Designing a minibinder against acylphosphatase

The target is acylphosphatase: MASHGEASPYAVRLSARVFGVVQGVGFRFWTMGKAEELGLTGEVRNVDDGSVAVVAEGPEPQVRALLDWLKSDRTPGRVERVEDELSAADGSFHGFRAR

The starting binder is: SEEIEKLREELFELAKKLVKKTNKLAKKKGIDFKLEVFKKGGNIYFRENLEGGEIEEERIPEDASEEDVKNFLGYIKQDLELVEAQ

Backbone model:
Amino acid sequence: MASHGEASPYAVRLSARVFGVVQGVGFRFWTMGKAEELGLTGEVRNVDDGSVAVVAEGPEPQVRALLDWLKSDRTPGRVERVEDELSAADGSFHGFRAR
Amino acid sequence: SEEIEKLREELFELAKKLVKKTNKLAKKKGIDFKLEVFKKGGNIYFRENLEGGEIEEERIPEDASEEDVKNFLGYIKQDLELVEAQ
């Protein structure tokens, strides 16, 4: 059986924490741009420990593309480690915001 | 050393270029984001403000090691490539 989601995306939620030289370097701005490019909702914020928290919801391929980008060398600053978890989306976001 | 000072000069000049291009891109995209770089007391500061929220800073201290300065210079060059590809 072809999965229902091959032509129709199933919404997932990425919860990621990004460690490294990631605050004060435009990381949130670029993350918003990437998420918007991918059509994702969610938010990105600086955490007091120097990491960046990213929550993104949308079709699984696009959510995974964002995660791949966060782990890549194509981000601003220097990403040293990403802790991530995928779960079911709950639809609570209406756009992609930074805070 | 004279070598570290040359690296810091290059870093600051490229950072100014990065800041200018990034702010222009943010304006073009309609995103309320501003980046700044400036010197104060021998330190180099990067400062960002996103959507009127908290101002966030990163500091490259006057006594940063040559390795740290080279690492930061590399980050700036990479970021310039990102913004110029937009």

Nothing here has been measured, and all structures and outcomes are computed predictions.

Round 1. The starting binder, the first parent, receives Phe33 to Ser, Glu51 to Ile, Tyr75 to Arg and Gln78 to His. Relative to the parent, this variant is predicted to bind worse. Neither can be placed reliably on the target, so contacts offer no explanation, and the changes are dropped.

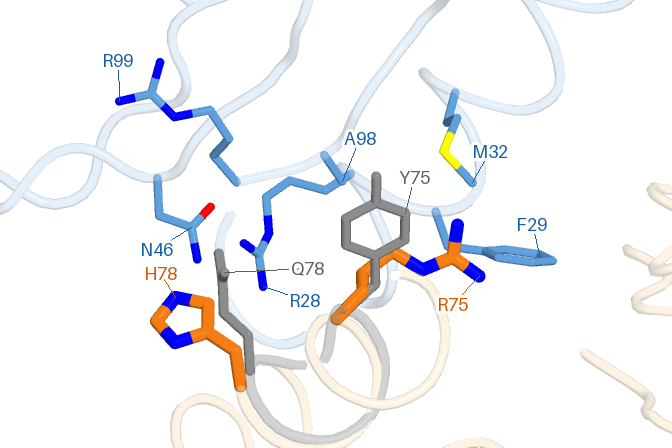
Tyr75 to Arg and Gln78 to His near target Arg28, Phe29 and Met32, with the parent overlaid on the new pose, old side chains gray, new ones orange and target residues blue. In every panel, a dashed line is a polar contact in that particular model; the text goes by what most predictions agree on, which may be fewer bonds.

Round 2. With Ile31 to Val, predicted binding improves. The binder now settles into a definite pose, with this loop residue against target Phe29. Valine is one carbon smaller and may fit the aromatic ring more easily. The variant becomes the parent.

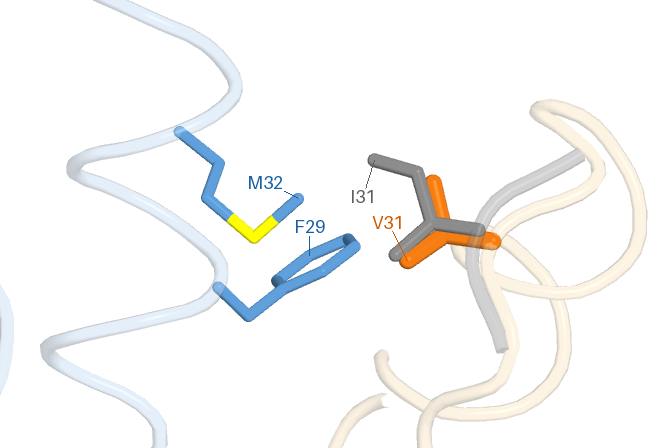
Ile31 to Val beside target Phe29 and Met32.

Round 3. When it comes to Glu48 to Asp, Glu54 to Asp, Glu56 to Ser and Gln78 to Asn, modelled binding gets far better. Binder Asp48 keeps the hydrogen bonds to the backbone of target Gly24, Val25 and Gly26 and the salt bridge to target Arg28. Binder Asp54 gains a backbone hydrogen bond to that arginine. Where binder Glu56 only rested against target Asn46, serine hydrogen-bonds to it and to the target's Gly24 backbone. Binder Asn78 has no lasting contact. Shorter side chains may let the binder's strands approach the target loop, though no change is isolated. All four are kept.

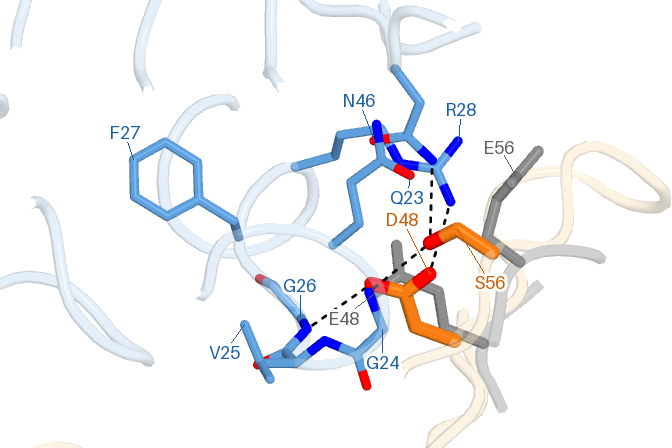
Glu48 to Asp and Glu56 to Ser near target Gln23 through Arg28 and Asn46.

Round 4. With Phe33 to Tyr, Asp54 to Glu, Ser56 to Glu and Phe72 to Tyr, the design ranks far below the parent in predicted binding. Both restored glutamates lose the hydrogen bonds just gained. Binder Tyr33 keeps target Phe29 but loses Gly26, and binder Tyr72 leaves target Val21. The longer acids may fit poorly, but the causes cannot be separated. The parent stays.

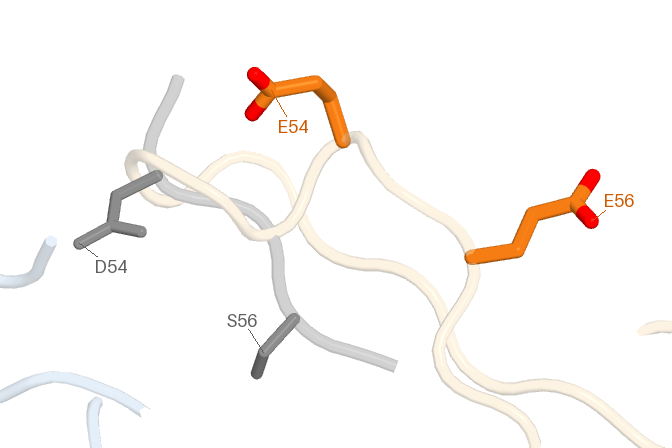
Ser56 to Glu and Asp54 to Glu, with the parent overlaid on the new pose.

Round 5. When Gly41 to Asp and Glu58 to Lys are introduced, predicted binding is greatly weakened. Binder loop position 41 has no stable contact either way, while strand position 58 loses target Val21. Binder Leu25, Val31 and Phe33 also lose packing, suggesting a wider disturbance. The parent is unchanged.

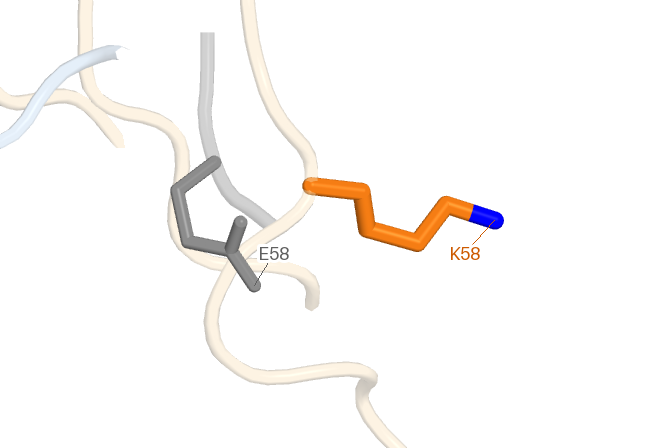
Glu58 to Lys, with the parent overlaid on the new pose.

Round 6. Glu51 to Arg, Glu57 to His, Tyr75 to Phe and Val83 to Leu are evaluated. This variant is expected to bind far more weakly and is discarded. In the parent's second helix, Tyr75 lies against target Val21 and Arg78, and Val83 against target Trp30. The variant has no dependable pose to show which change matters.

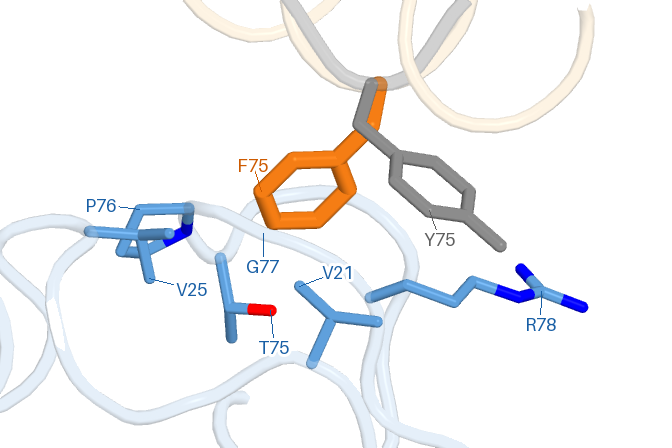
Tyr75 to Phe, laid onto the parent's pose, near target Val21, Pro76 and Arg78.

Round 7. Relative to the parent, a variant with Asn49 to Thr and Phe72 to Tyr is predicted to bind better. Binder strand position 49 stays out of steady contact, and the ring at 72, formerly packed against target Val21, now only grazes it. These contacts do not explain the gain. Both changes carry forward.

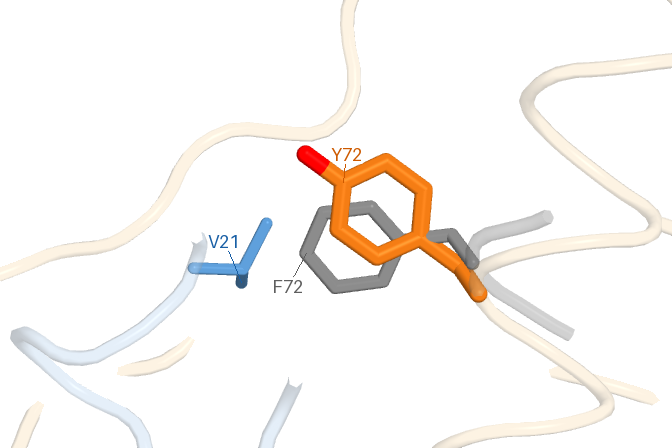
Phe72 to Tyr beside target Val21.

Round 8. With Ile4 to Val and Gly53 to Asp, predicted binding holds. Binder position 4 has no lasting contact, and loop position 53 gives up only a brush with target Arg28 and Arg99. Binder Asp54 gains a salt bridge to target Arg28 while binder Val31 loses target Met32, perhaps an even trade. Neither change is kept.

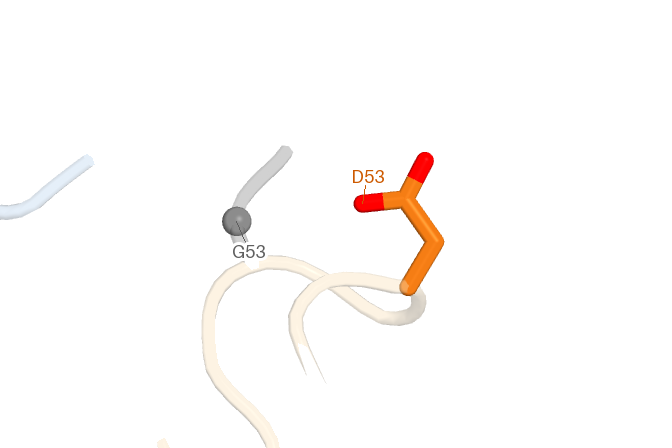
Gly53 to Asp, with the parent overlaid on the new pose.

Round 9. In the case of Leu25 to Arg and Leu50 to Glu, modelled binding gets far worse. Binder Leu25 had covered target Phe29 and Trp30, and binder Leu50 had lain against target Arg28, Ala98 and Arg99. No reliable pose remains. Burying a charge is costly, so both sites plausibly prefer nonpolar packing, even beside arginines. The leucines stay.

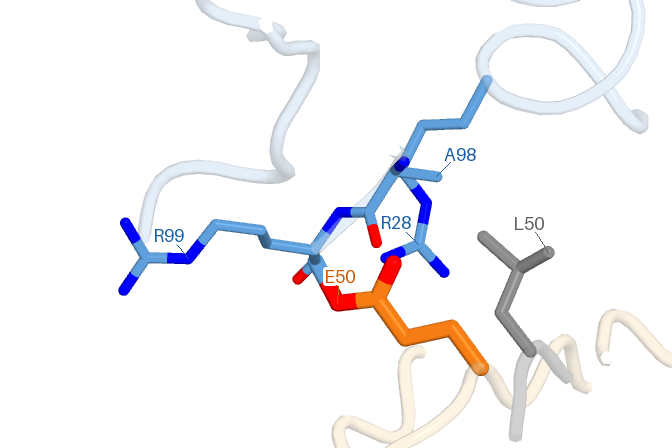
Leu50 to Glu near target Arg28, Ala98 and Arg99.

Round 10. With Tyr45 to Val, the design ranks alongside the parent in computed binding. Neither side chain at this second-strand position engages the target steadily, which may explain the tolerance. The parent keeps tyrosine.

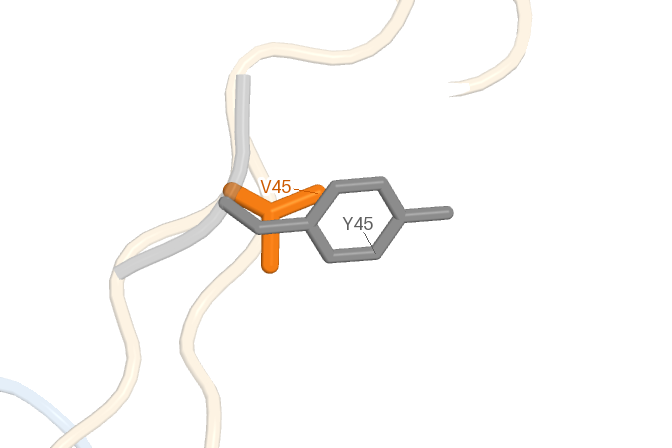
Tyr45 to Val in the binder.

Round 11. When Phe46 to Ile, Asp79 to Lys, Leu82 to Tyr and Val83 to Ala are introduced, computed binding is much weakened. Binder Lys79 hydrogen-bonds to the target backbone at Val25 instead of Gly77. Binder Tyr82 keeps target Trp30 but trades Arg74, Thr75 and Pro76 for Trp69. Binder Ile46 meets target Val25, and binder Ala83 still reaches target Trp30. A looser hold on the target's Pro76 loop may be responsible. All four are dropped.

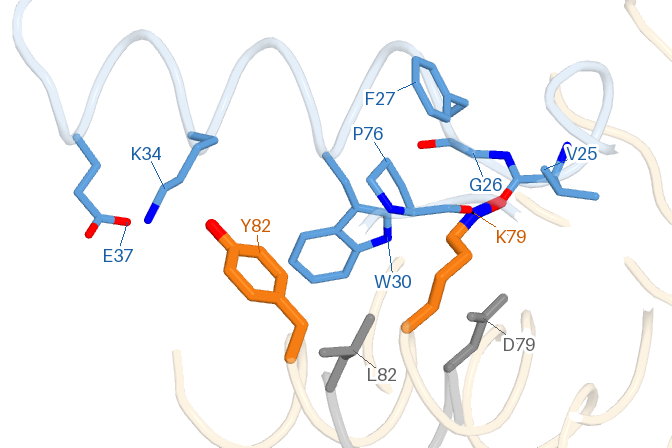
Asp79 to Lys and Leu82 to Tyr near target Val25, Trp30 and Pro76.

Round 12. Asp48 to His, Ser56 to Asn, Glu58 to Tyr and Gln86 to Tyr are evaluated. This variant is predicted to bind far more weakly and is set aside. It sits differently: binder His48 and Asn56 leave the target's Gly24 loop for its Pro76 loop, binder Tyr58 moves from target Val21 to Trp30, and binder Tyr86 loses that tryptophan. The lost hydrogen bonds may have anchored the parent's pose.

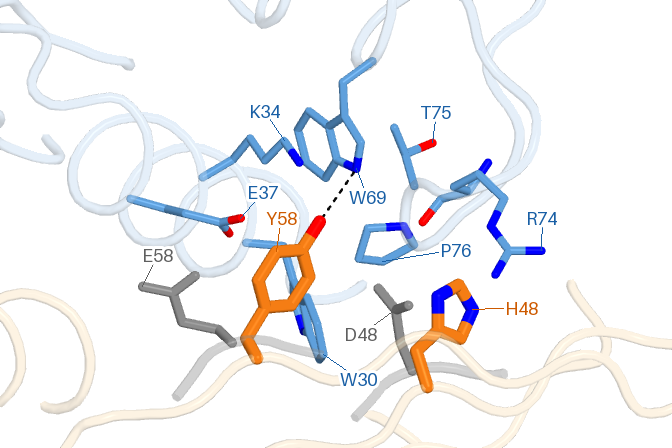
Asp48 to His and Glu58 to Tyr near target Trp30, Thr75 and Pro76, with the parent overlaid on the new pose.

Round 13. Relative to the parent, a variant with Leu35 to Met and Phe46 to Leu is expected to bind about the same. Binder position 35 still rests on target Val25, and position 46 still skims target Gly24. These strand sites seem to accept similar hydrophobic groups. Neither change is adopted.

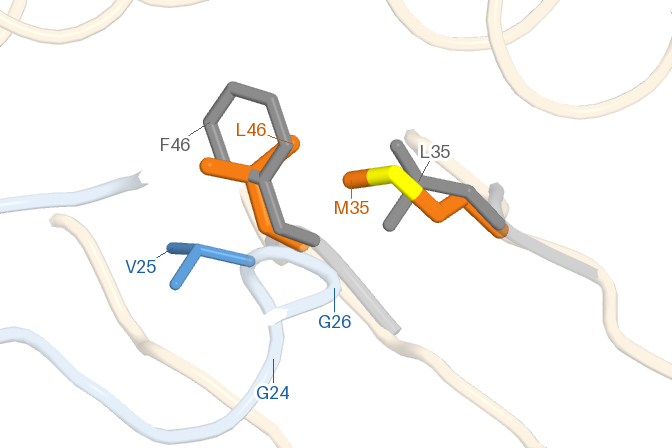
Leu35 to Met and Phe46 to Leu beside target Gly24, Val25 and Gly26.

Round 14. With Leu25 to Phe, Asp48 to Ser, Glu58 to Trp and Leu82 to Tyr, predicted binding worsens sharply. No trustworthy pose survives. The acid that held the target's Gly24 loop is gone, and bulky rings replace side chains that fitted against target Val21, Phe29 and Trp30. Either could contribute, and the parent stands.

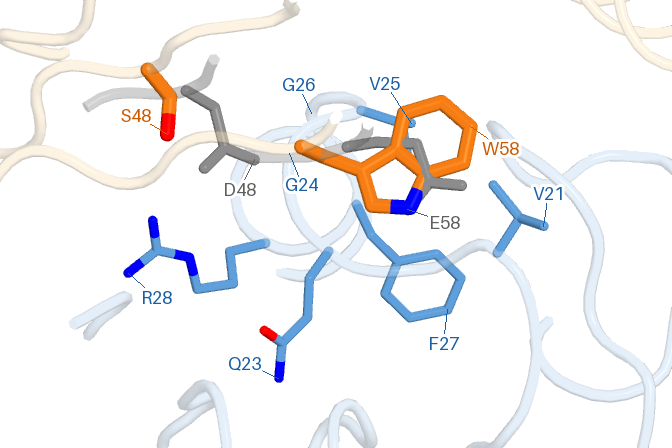
Asp48 to Ser and Glu58 to Trp, laid onto the parent's pose, near target Val21, Gly24 and Arg28.

Round 15. As for Ala15 to Lys, Leu18 to Val, Gly41 to Asp and Glu58 to Lys, modelled binding gets better. Binder Lys15 just reaches target Val25, while binder positions 18 and 41 make no stable contact. Binder Lys58 keeps the packing against target Val21, presumably through its hydrocarbon stem, and binder Asn78 gains a hydrogen bond to the target's Thr75 backbone. Two of these changes fared badly in round 5, so their effect appears to depend on the surrounding sequence. All four carry forward.

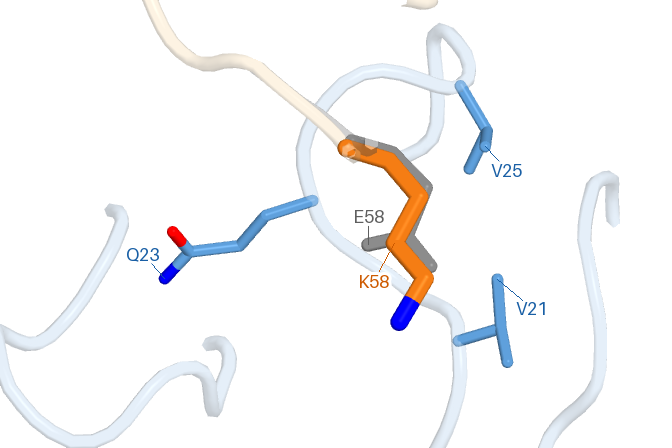
Glu58 to Lys near target Val21, Gln23 and Val25.

Round 16. With Asp54 to Glu, Lys58 to Glu, Asp79 to Asn and Val83 to Ser, the design ranks below the parent in predicted binding. Binder Glu54 loses the salt bridge to target Arg28, and the small, polar Ser83 scarcely reaches target Trp30. Binder Glu58 and Asn79 keep their contacts and add target Val25, apparently too little to compensate. The parent is retained.

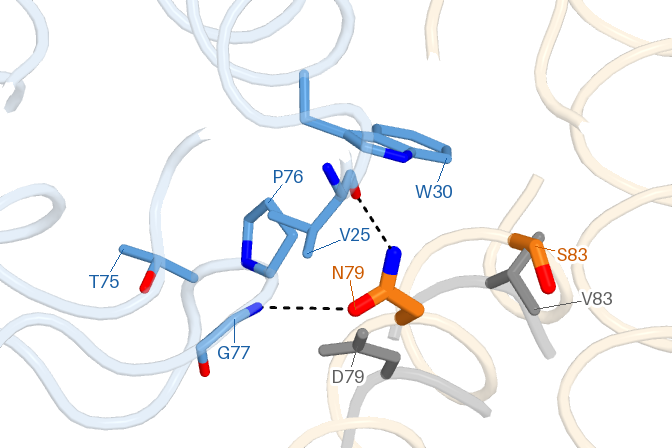
Asp79 to Asn and Val83 to Ser near target Val25, Trp30 and Gly77.

Round 17. When Ile4 to Val, Asp48 to Glu, Asp54 to Glu and Lys58 to Asp are introduced, expected binding is greatly weakened. Both glutamates keep salt bridges to target Arg28, but binder positions 48 and 56 lose their hydrogen bonds to target Gly24. The short binder Asp58 misses target Val21, and binder Val4 stays out of contact. Side-chain length thus seems to matter even where charge is preserved. None is kept.

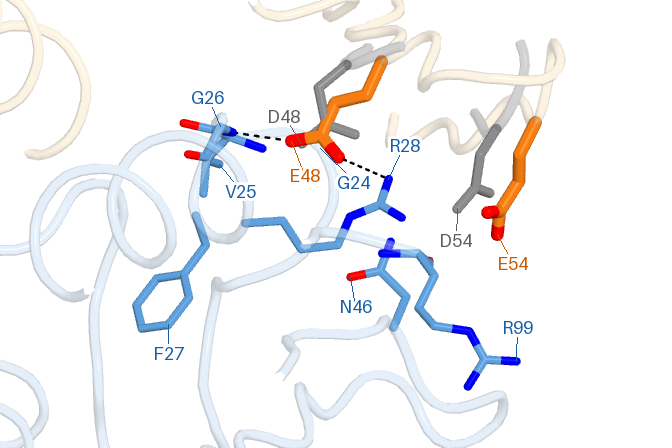
Asp48 to Glu and Asp54 to Glu near target Gly24, Arg28 and Asn46.

Round 18. Phe46 to Leu and Asp79 to Ser are evaluated. This variant is predicted to bind far more weakly and is rejected. Binder position 46 remains marginal, but Ser79 loses the hydrogen bond to target Gly77 and most contact with target Pro76. Binder Asn78 also releases target Thr75. Since binder Leu46 was tolerated in round 13, the serine is the likelier cause, though it is not tested alone.

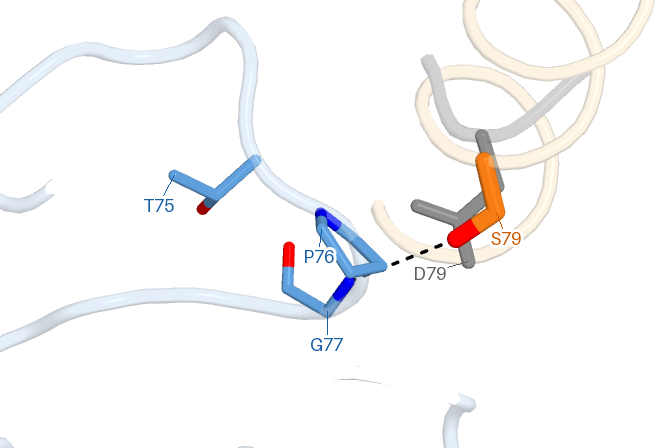
Asp79 to Ser beside target Thr75, Pro76 and Gly77.

The best design comes from round 15 and includes the changes of rounds 2, 3 and 7. It has a confidently modelled interface and is predicted to bind far better than the start.

Its sequence is: SEEIEKLREELFELKKKVVKKTNKLAKKKGVDFKLEVFKKDGNIYFRDTLEGGDISEKRIPEDASEEDVKNYLGYIKNDLELVEAQ

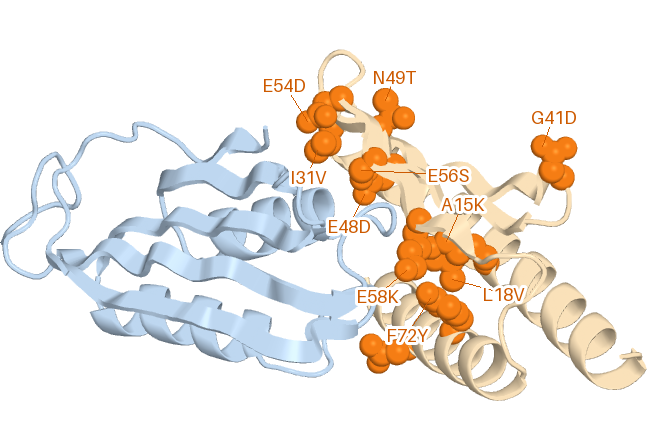
The final complex, with the target pale blue, the binder pale orange and side chains that differ from the start as orange spheres.

The predictions favor short polar side chains against two target loops. Binder Asp48 and Ser56 hydrogen-bond to the target backbone from Gly24 to Gly26, while binder Asp48 and Asp54 pair with target Arg28. Binder Asn78 and Asp79 engage the target backbone at Asp73, Thr75 and Gly77.

They also favor nonpolar cover for target Phe29 and Trp30, supplied by binder Leu25, Val31, Phe33, Leu82 and Val83. Target Val25 suits leucine or methionine at binder position 35, target Arg28 and Ala98 suit binder Leu50, and target Val21 suits a long side chain at binder position 58 and rings at 72 and 75. Although the evidence comes mostly from combined changes, the predictions argue against lengthening binder residues 48, 54 and 56, replacing Asp79, or putting charges or larger rings in place of the leucines at 25, 50 and 82.